The target was the flagellar assembly factor FliW from Paenibacillus: MLEQLNGKAFNLNGSILAFENYNQYELQHIEGMEFAYFQSLDDENIGFVVGVPFVHFKDYTFELSLDDIDQLALSSEEEALVLCIVTVREPFEASTMNLMAPIIINIQNLNGRQIVLPPKYDYNIKTPLFDKSNK

The starting design was an 84-residue minibinder: MSSGEEGFKSLKELYEAFRNASPEKGEEFYRRLLKRHPDIEPEPFETPEELLRAIIRVLYEISKRKERAMAEYYGGDPYERARR

The two are predicted to dock like this:
């Protein structure tokens, strides 16, 4: 999925918290890797490491609100790509993924939004990405 | 060998996956990152493992900048505030 989107531009509609002035991002991906990088087209110094949460967390699940579905023009779940921001740490094994606020992308029109999930899901903002011994 | 479907449990598994990926695309990715971030000093590399470490260091610097910007913009973690 990610490799097919490599080099394409996405409009995140100012939805990234703390970065509402940045709308368009180019996805950069290395084939075979589960991570990608969103490079802002508005500011060279702005970008985000993202990953597909389902690869790391098989039980990760949520429902989108009707408003979110309408804003993204989603006709089915198959049109949606789910990405979560990764915070890269030193050492790299300490890196985390934000499961509380996925970025939902409509792969047909390349529009997306970061959505903050309702508290009932109780997902963490800084979920350990590399689990050495806990699960 | 499918490594992307299960996620990486260790840095070693990540290095193995990167070594199996296209070296040309990895070097291009690194070059693009450095072009966009000219204040980050490049690290030399001779092996795919060294290249991945260099990439990770740049991504770490970018993550630090993101966290600093969030702290300055919200005076705290914006996701904690949004959860409320």
């Amino acid at each position: 999925m990610l490799e097919q989107l490599n080099g394409k531009a996405f409009n995140l509609n100012g939805s990234i918290l703390a970065f509402e002035n940045y709308n368009q991002y180019e996805l950069q991906h290395i084939e075979g890797m589960e991570f990608a990088y969103f490079q802002s087209l508005d500011d060279e110094n702005i970008g985000f490491v993202v990953g597909v949460p389902f690869v790391h967390f098989k039980d990760y699940t949520f429902e989108l609100s009707l408003d979110d579905i309408d804003q993204l023009a989603l006709s089915s779940e198959e049109e949606a790509l789910v990405l979560c921001i990764v915070t890269v740490r030193e050492p790299f094994e300490a890196s985390t993924m934000n499961l509380m606020a996925p970025i939902i992308i409509n792969i047909q029109n390349l529009n997306g939004r970061q959505i903050v999930l309702p508290p009932k899901y109780d997902y963490n903002i800084k979920t350990p990405l590399f689990d050495k011994s806990n699960k | 060998m499918s490594s992307g479907e299960e996620g990486f449990k260790s840095l070693k598994e990540l290095y193995e996956a990167f070594r199996n990926a296209s070296p040309e695309k990895g070097e291009e990715f690194y070059r693009r990152l450095l072009k966009r971030h000219p204040d980050i000093e490049p690290e030399p590399f001779e092996t795919p493992e060294e290249l991945l470490r260099a990439i990770i260091r740049v991504l770490y610097e970018i993550s630090k900048r993101k966290e600093r910007a969030m702290a300055e913009y919200y005076g705290g973690d914006p996701y904690e505030r949004a959860r409320r």

The binder's first two helices lay against target M33, F92 and Y37. Its third ran across target V88, T87 and F19, and its fourth reached target L17 and M100. All structures and effects described here were computed, and none was confirmed by experiment.

For G4→R, predicted binding to the target was steady. Neither residue made a lasting contact from the binder's opening loop, and the starting design remained the incumbent, the best so far.

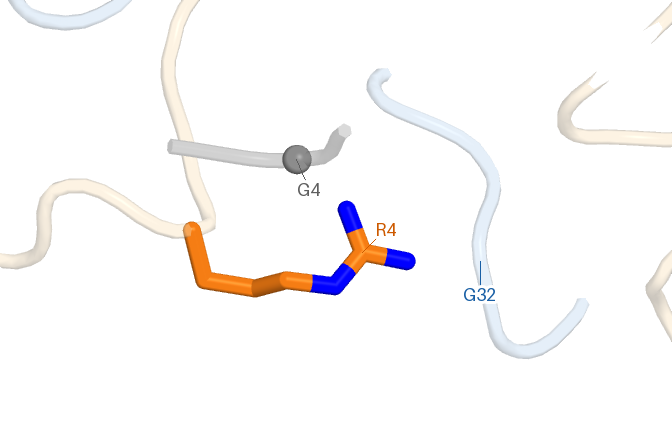
G4→R near target G32, with the old residue gray, the new one orange and the target's residues blue. These views use one predicted model apiece and draw its polar contacts as dashes; the discussion ignores those that don't recur across predictions.

As a result of L11→R and E67→Q, predicted affinity decreased sharply. Binder L11 had rested on target F92 and E93, and binder E67 had paired with target R89. The new design could not be placed reliably, so a loss of nonpolar packing or of charge pairing could only be inferred.

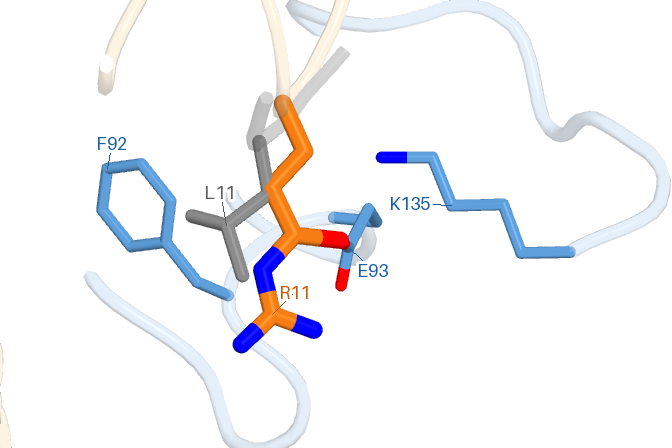
L11→R with target F92, E93 and K135.

Against the incumbent, K66→R was predicted to make a better binder. In the third helix, lysine had touched target F19 and F48 and hydrogen-bonded to T87. Arginine lay against target F19 and I85, where its broad, flat end may have fitted better. Elsewhere, binder R36 gained a salt bridge to target E26, while binder K25 lost one to target E31. This design became the incumbent.

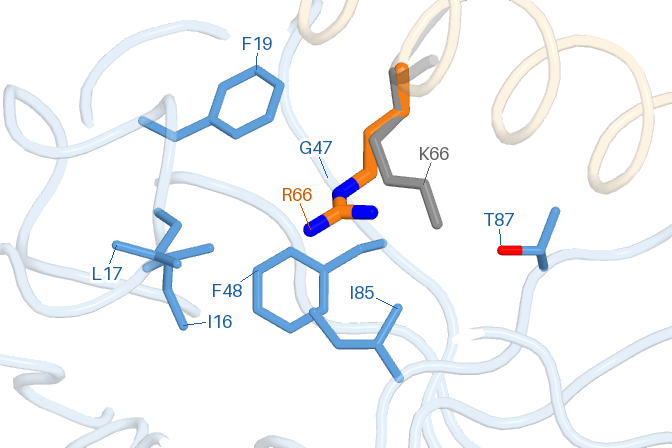
K66→R with target F19, F48, I85 and T87.

G4→S was expected to leave the complex unchanged. Serine, like glycine, found no stable partner, although binder K25 regained its bridge to target E31. The change was not kept.

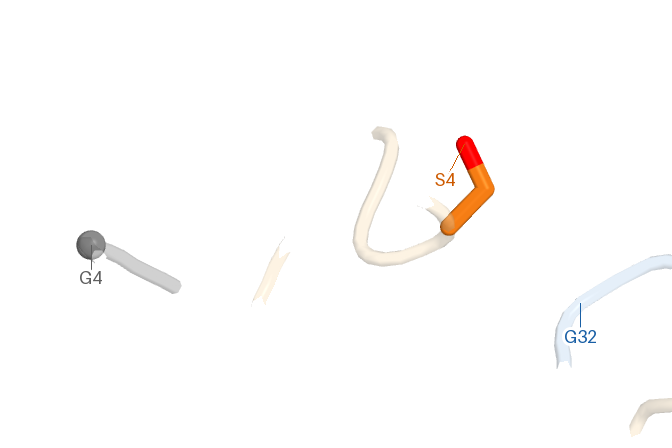
G4→S near target G32.

The computed effect of L33→K on binding was unfavorable. In the second helix, lysine kept leucine's contact with target Y37 and added hydrogen bonds to target Q28 and Q39. However, two salt bridges elsewhere disappeared, as did the hydrogen bond from binder H37 to target Y37. The new bonds perhaps failed to repay the cost of partly burying a charge.

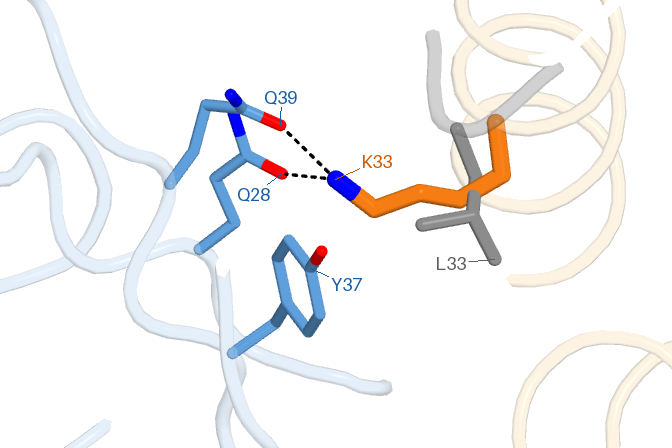
L33→K with target Q28, Y37 and Q39.

For Y60→F with R66→E, predicted binding was much lower. Phenylalanine preserved tyrosine's contacts with target V88, R89 and E90. Glutamate touched target F19 and F48 but left I85, and binder M70 and A82 also lost packing. A carboxylate among aromatic rings seemed the likelier cause, though neither change was tested alone.

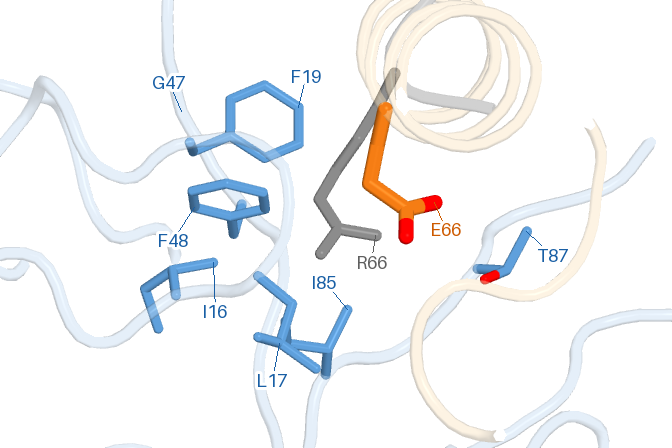
R66→E with target F19, F48 and I85.

After E5→K, predicted affinity held. Glutamate in the opening loop had leaned on target K58, whereas lysine only grazed target F54, V55 and K58. Tolerance of the reversed charge suggested that this contact mattered little, and the incumbent stayed.

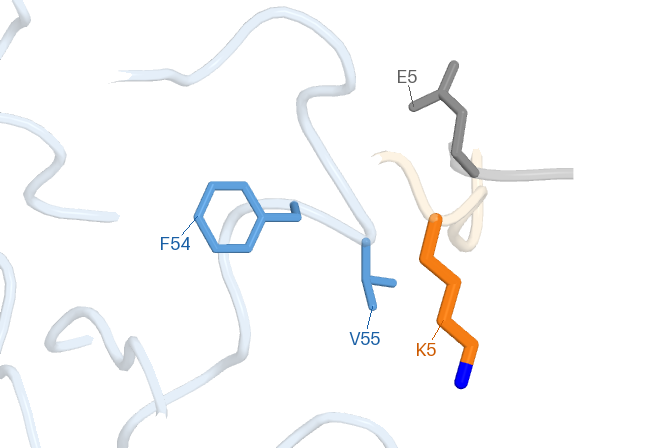
E5→K with target F54 and V55.

Against the incumbent, E5→D was predicted to leave the binder no better or worse. The shorter acid lost touch with target K58 at no apparent cost, and it was not retained.

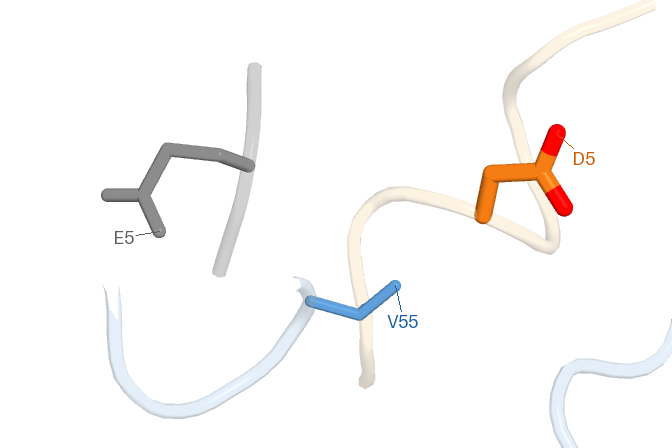
E5→D near target V55.

M1→Y was expected to weaken the complex. Neither terminal residue engaged the target consistently, so the contacts offered no explanation.

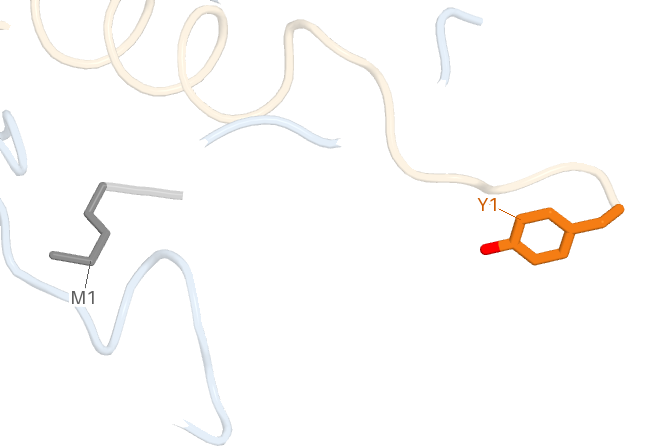
M1→Y, with no target residue close enough to draw.

The modelled effect of F18→L with R36→E on binding was unfavorable. Phenylalanine in the first helix had covered target M33, but leucine merely brushed target I30. Glutamate stayed against target Q39 and exchanged arginine's bridge to target E26 for a hydrogen bond to Q28. Either thinner packing or an acid near the target's own acids could have been responsible.

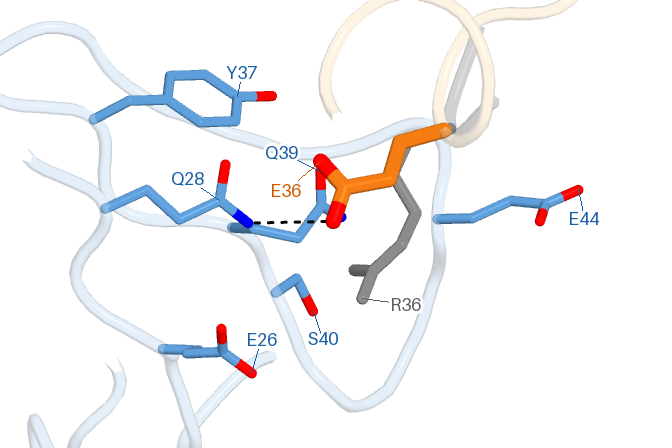
R36→E with target E26, Q28, Q39 and E44.

For R36→A with Y73→K, predicted binding was higher. Alanine gave up target E26 and Q39 and settled against E44. The incumbent's Y73 had lacked a stable contact, whereas lysine lay on target A18, hydrogen-bonded to its backbone and formed a salt bridge with target E20. This pairing at the end of the third helix plausibly helped, but its share could not be separated from alanine's. Both changes joined R66 in the new incumbent.

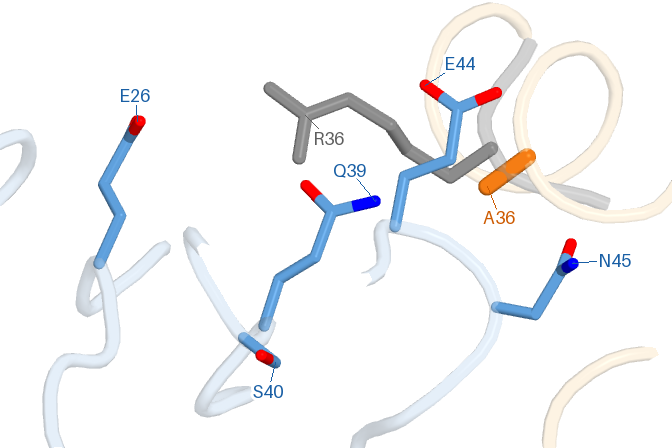
R36→A with target E26, Q39 and E44.

As a result of A36→Y and L59→V, predicted affinity decreased. Tyrosine met target Q39 in place of E44. In the third helix, valine retained target V49 and V88 but fell short of Y37, which leucine had reached. The shorter side chain may have underfilled this nonpolar patch, although added bulk at binder position 36 could also have contributed.

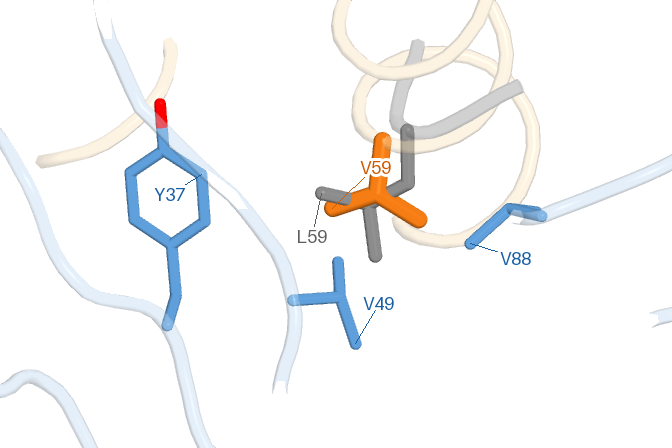
L59→V with target Y37, V49 and V88.

Against the incumbent, R66→Y with E67→L was predicted to make a poorer binder. Tyrosine still touched target F19 and I85, and leucine still touched target T87, but glutamate's salt bridges to target R89 and K126 were gone. Keeping the same packing partners was apparently insufficient without the charged groups.

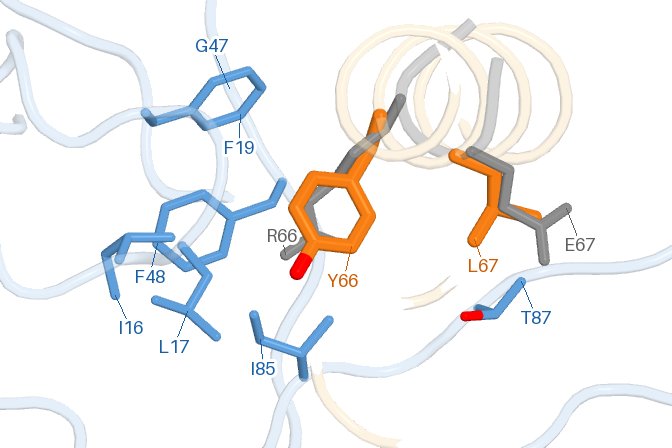
R66→Y and E67→L with target F19, I85 and T87.

G4→S, tried now on the newer incumbent, was expected to leave the complex as it was. The position again had no lasting target contact, and glycine stayed.

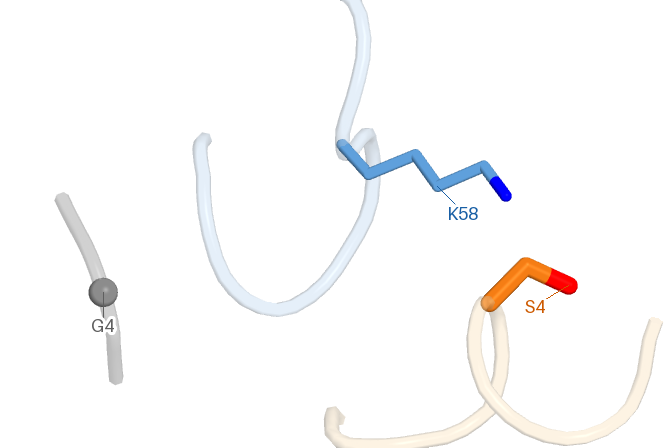
G4→S near target K58.

The computed effect of R32→M with L33→G on binding was unfavorable. Methionine traded a salt bridge with target E26 for packing against target Q28, I30 and Y37, while glycine scarcely reached the Y37 ring that leucine had covered. The binder shifted, and its L11 and L14 lost contacts. Glycine may have loosened the second helix, though the lost bridge was another possible cause.

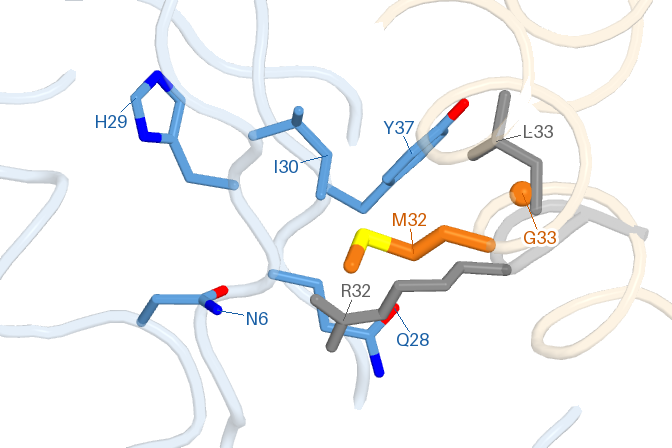
R32→M and L33→G with target Q28, I30 and Y37.

For I62→R with A82→I, predicted binding was far lower. Arginine kept isoleucine's contact with target Y37, reached target N45 and G47, and hydrogen-bonded to Y37 and the N45 backbone. In the fourth helix, I82 added target L17 to alanine's contact with V116. Meanwhile binder A36 and H37 lost their hold on target E44 and N45, suggesting that crowding or a buried charge outweighed the added contacts.

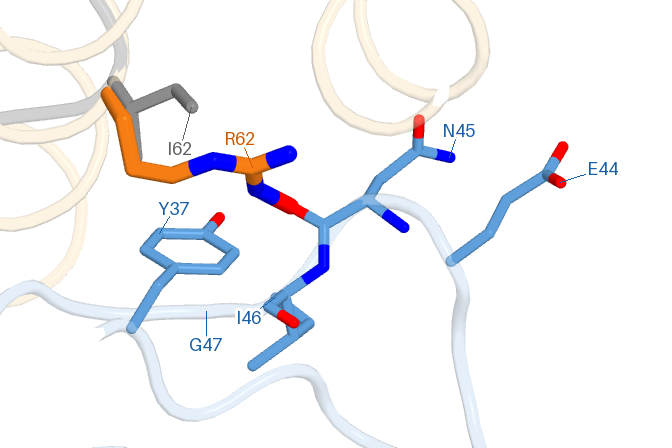
I62→R with target Y37, E44, N45 and G47.

As a result of G7→A and K73→F, predicted affinity decreased. The loop glycine had only skimmed target E34 and V55, and alanine made no stable contact. Phenylalanine remained on target A18 but could supply neither the backbone hydrogen bond nor the bridge to target E20. This was consistent with a useful role for lysine, without isolating it.

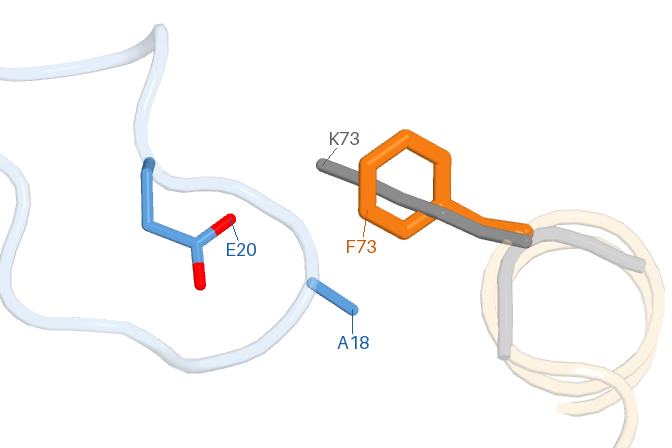
K73→F with target A18 and E20.

Against the incumbent, L14→V with H37→F was predicted to give an equivalent binder. In the first helix, valine kept target F92, lost M33 and F35, and gained F130. Phenylalanine rested on target N45 as histidine had. One set of nonpolar contacts may have substituted for another, and neither change was kept.

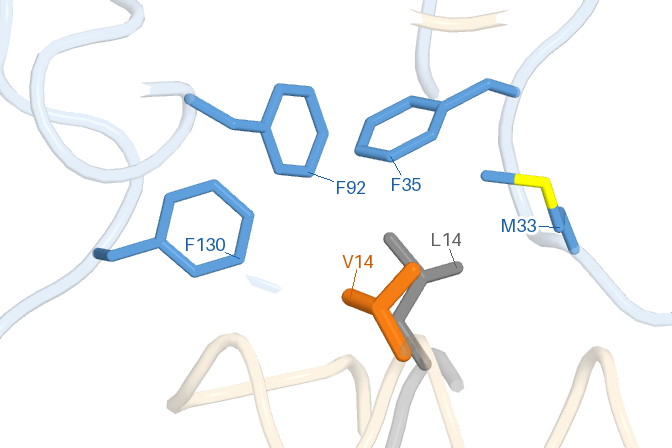
L14→V with target M33, F35, F92 and F130.

The best design overall carried R36→A, K66→R and Y73→K, and was predicted to bind far better than the start: MSSGEEGFKSLKELYEAFRNASPEKGEEFYRRLLKAHPDIEPEPFETPEELLRAIIRVLYEISKRRERAMAEKYGGDPYERARR

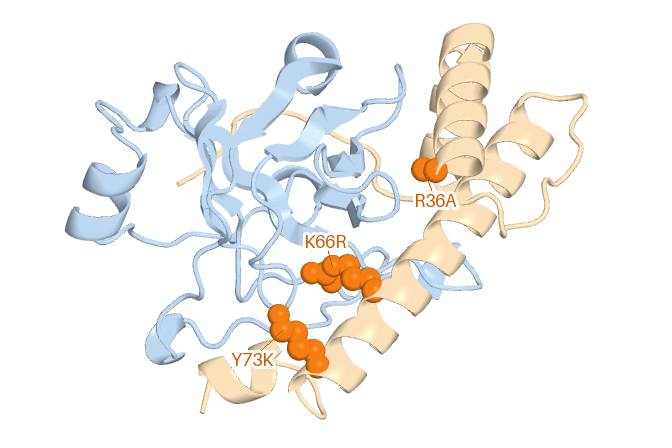
The final complex, with the target pale blue, the binder pale orange and the changed side chains as orange spheres.

The predictions favored a broad nonpolar interface supplemented by matched charges. Binder L11 and L14 covered target F92, while binder L33, L59 and I62 gathered around target Y37, where full-sized aliphatic side chains appeared to suit best. Binder F8, S63 and Y79 added packing and hydrogen bonds but were never varied. The clearest preference was for arginine at binder position 66, against target F19 and I85. Paired changes also supported an acid at binder position 67 facing target R89 and K126, and lysine at 73 facing target A18 and E20, together with alanine at 36.

The predictions argued against a charge at binder position 33 and, less directly, against arginine at 11 or 62, an acid at 66, and smaller side chains at 18, 33 or 59. Changes at binder positions 4 and 5 offered no gain, and extra hydrogen bonds brought no predicted benefit when established contacts around target Y37 were disturbed.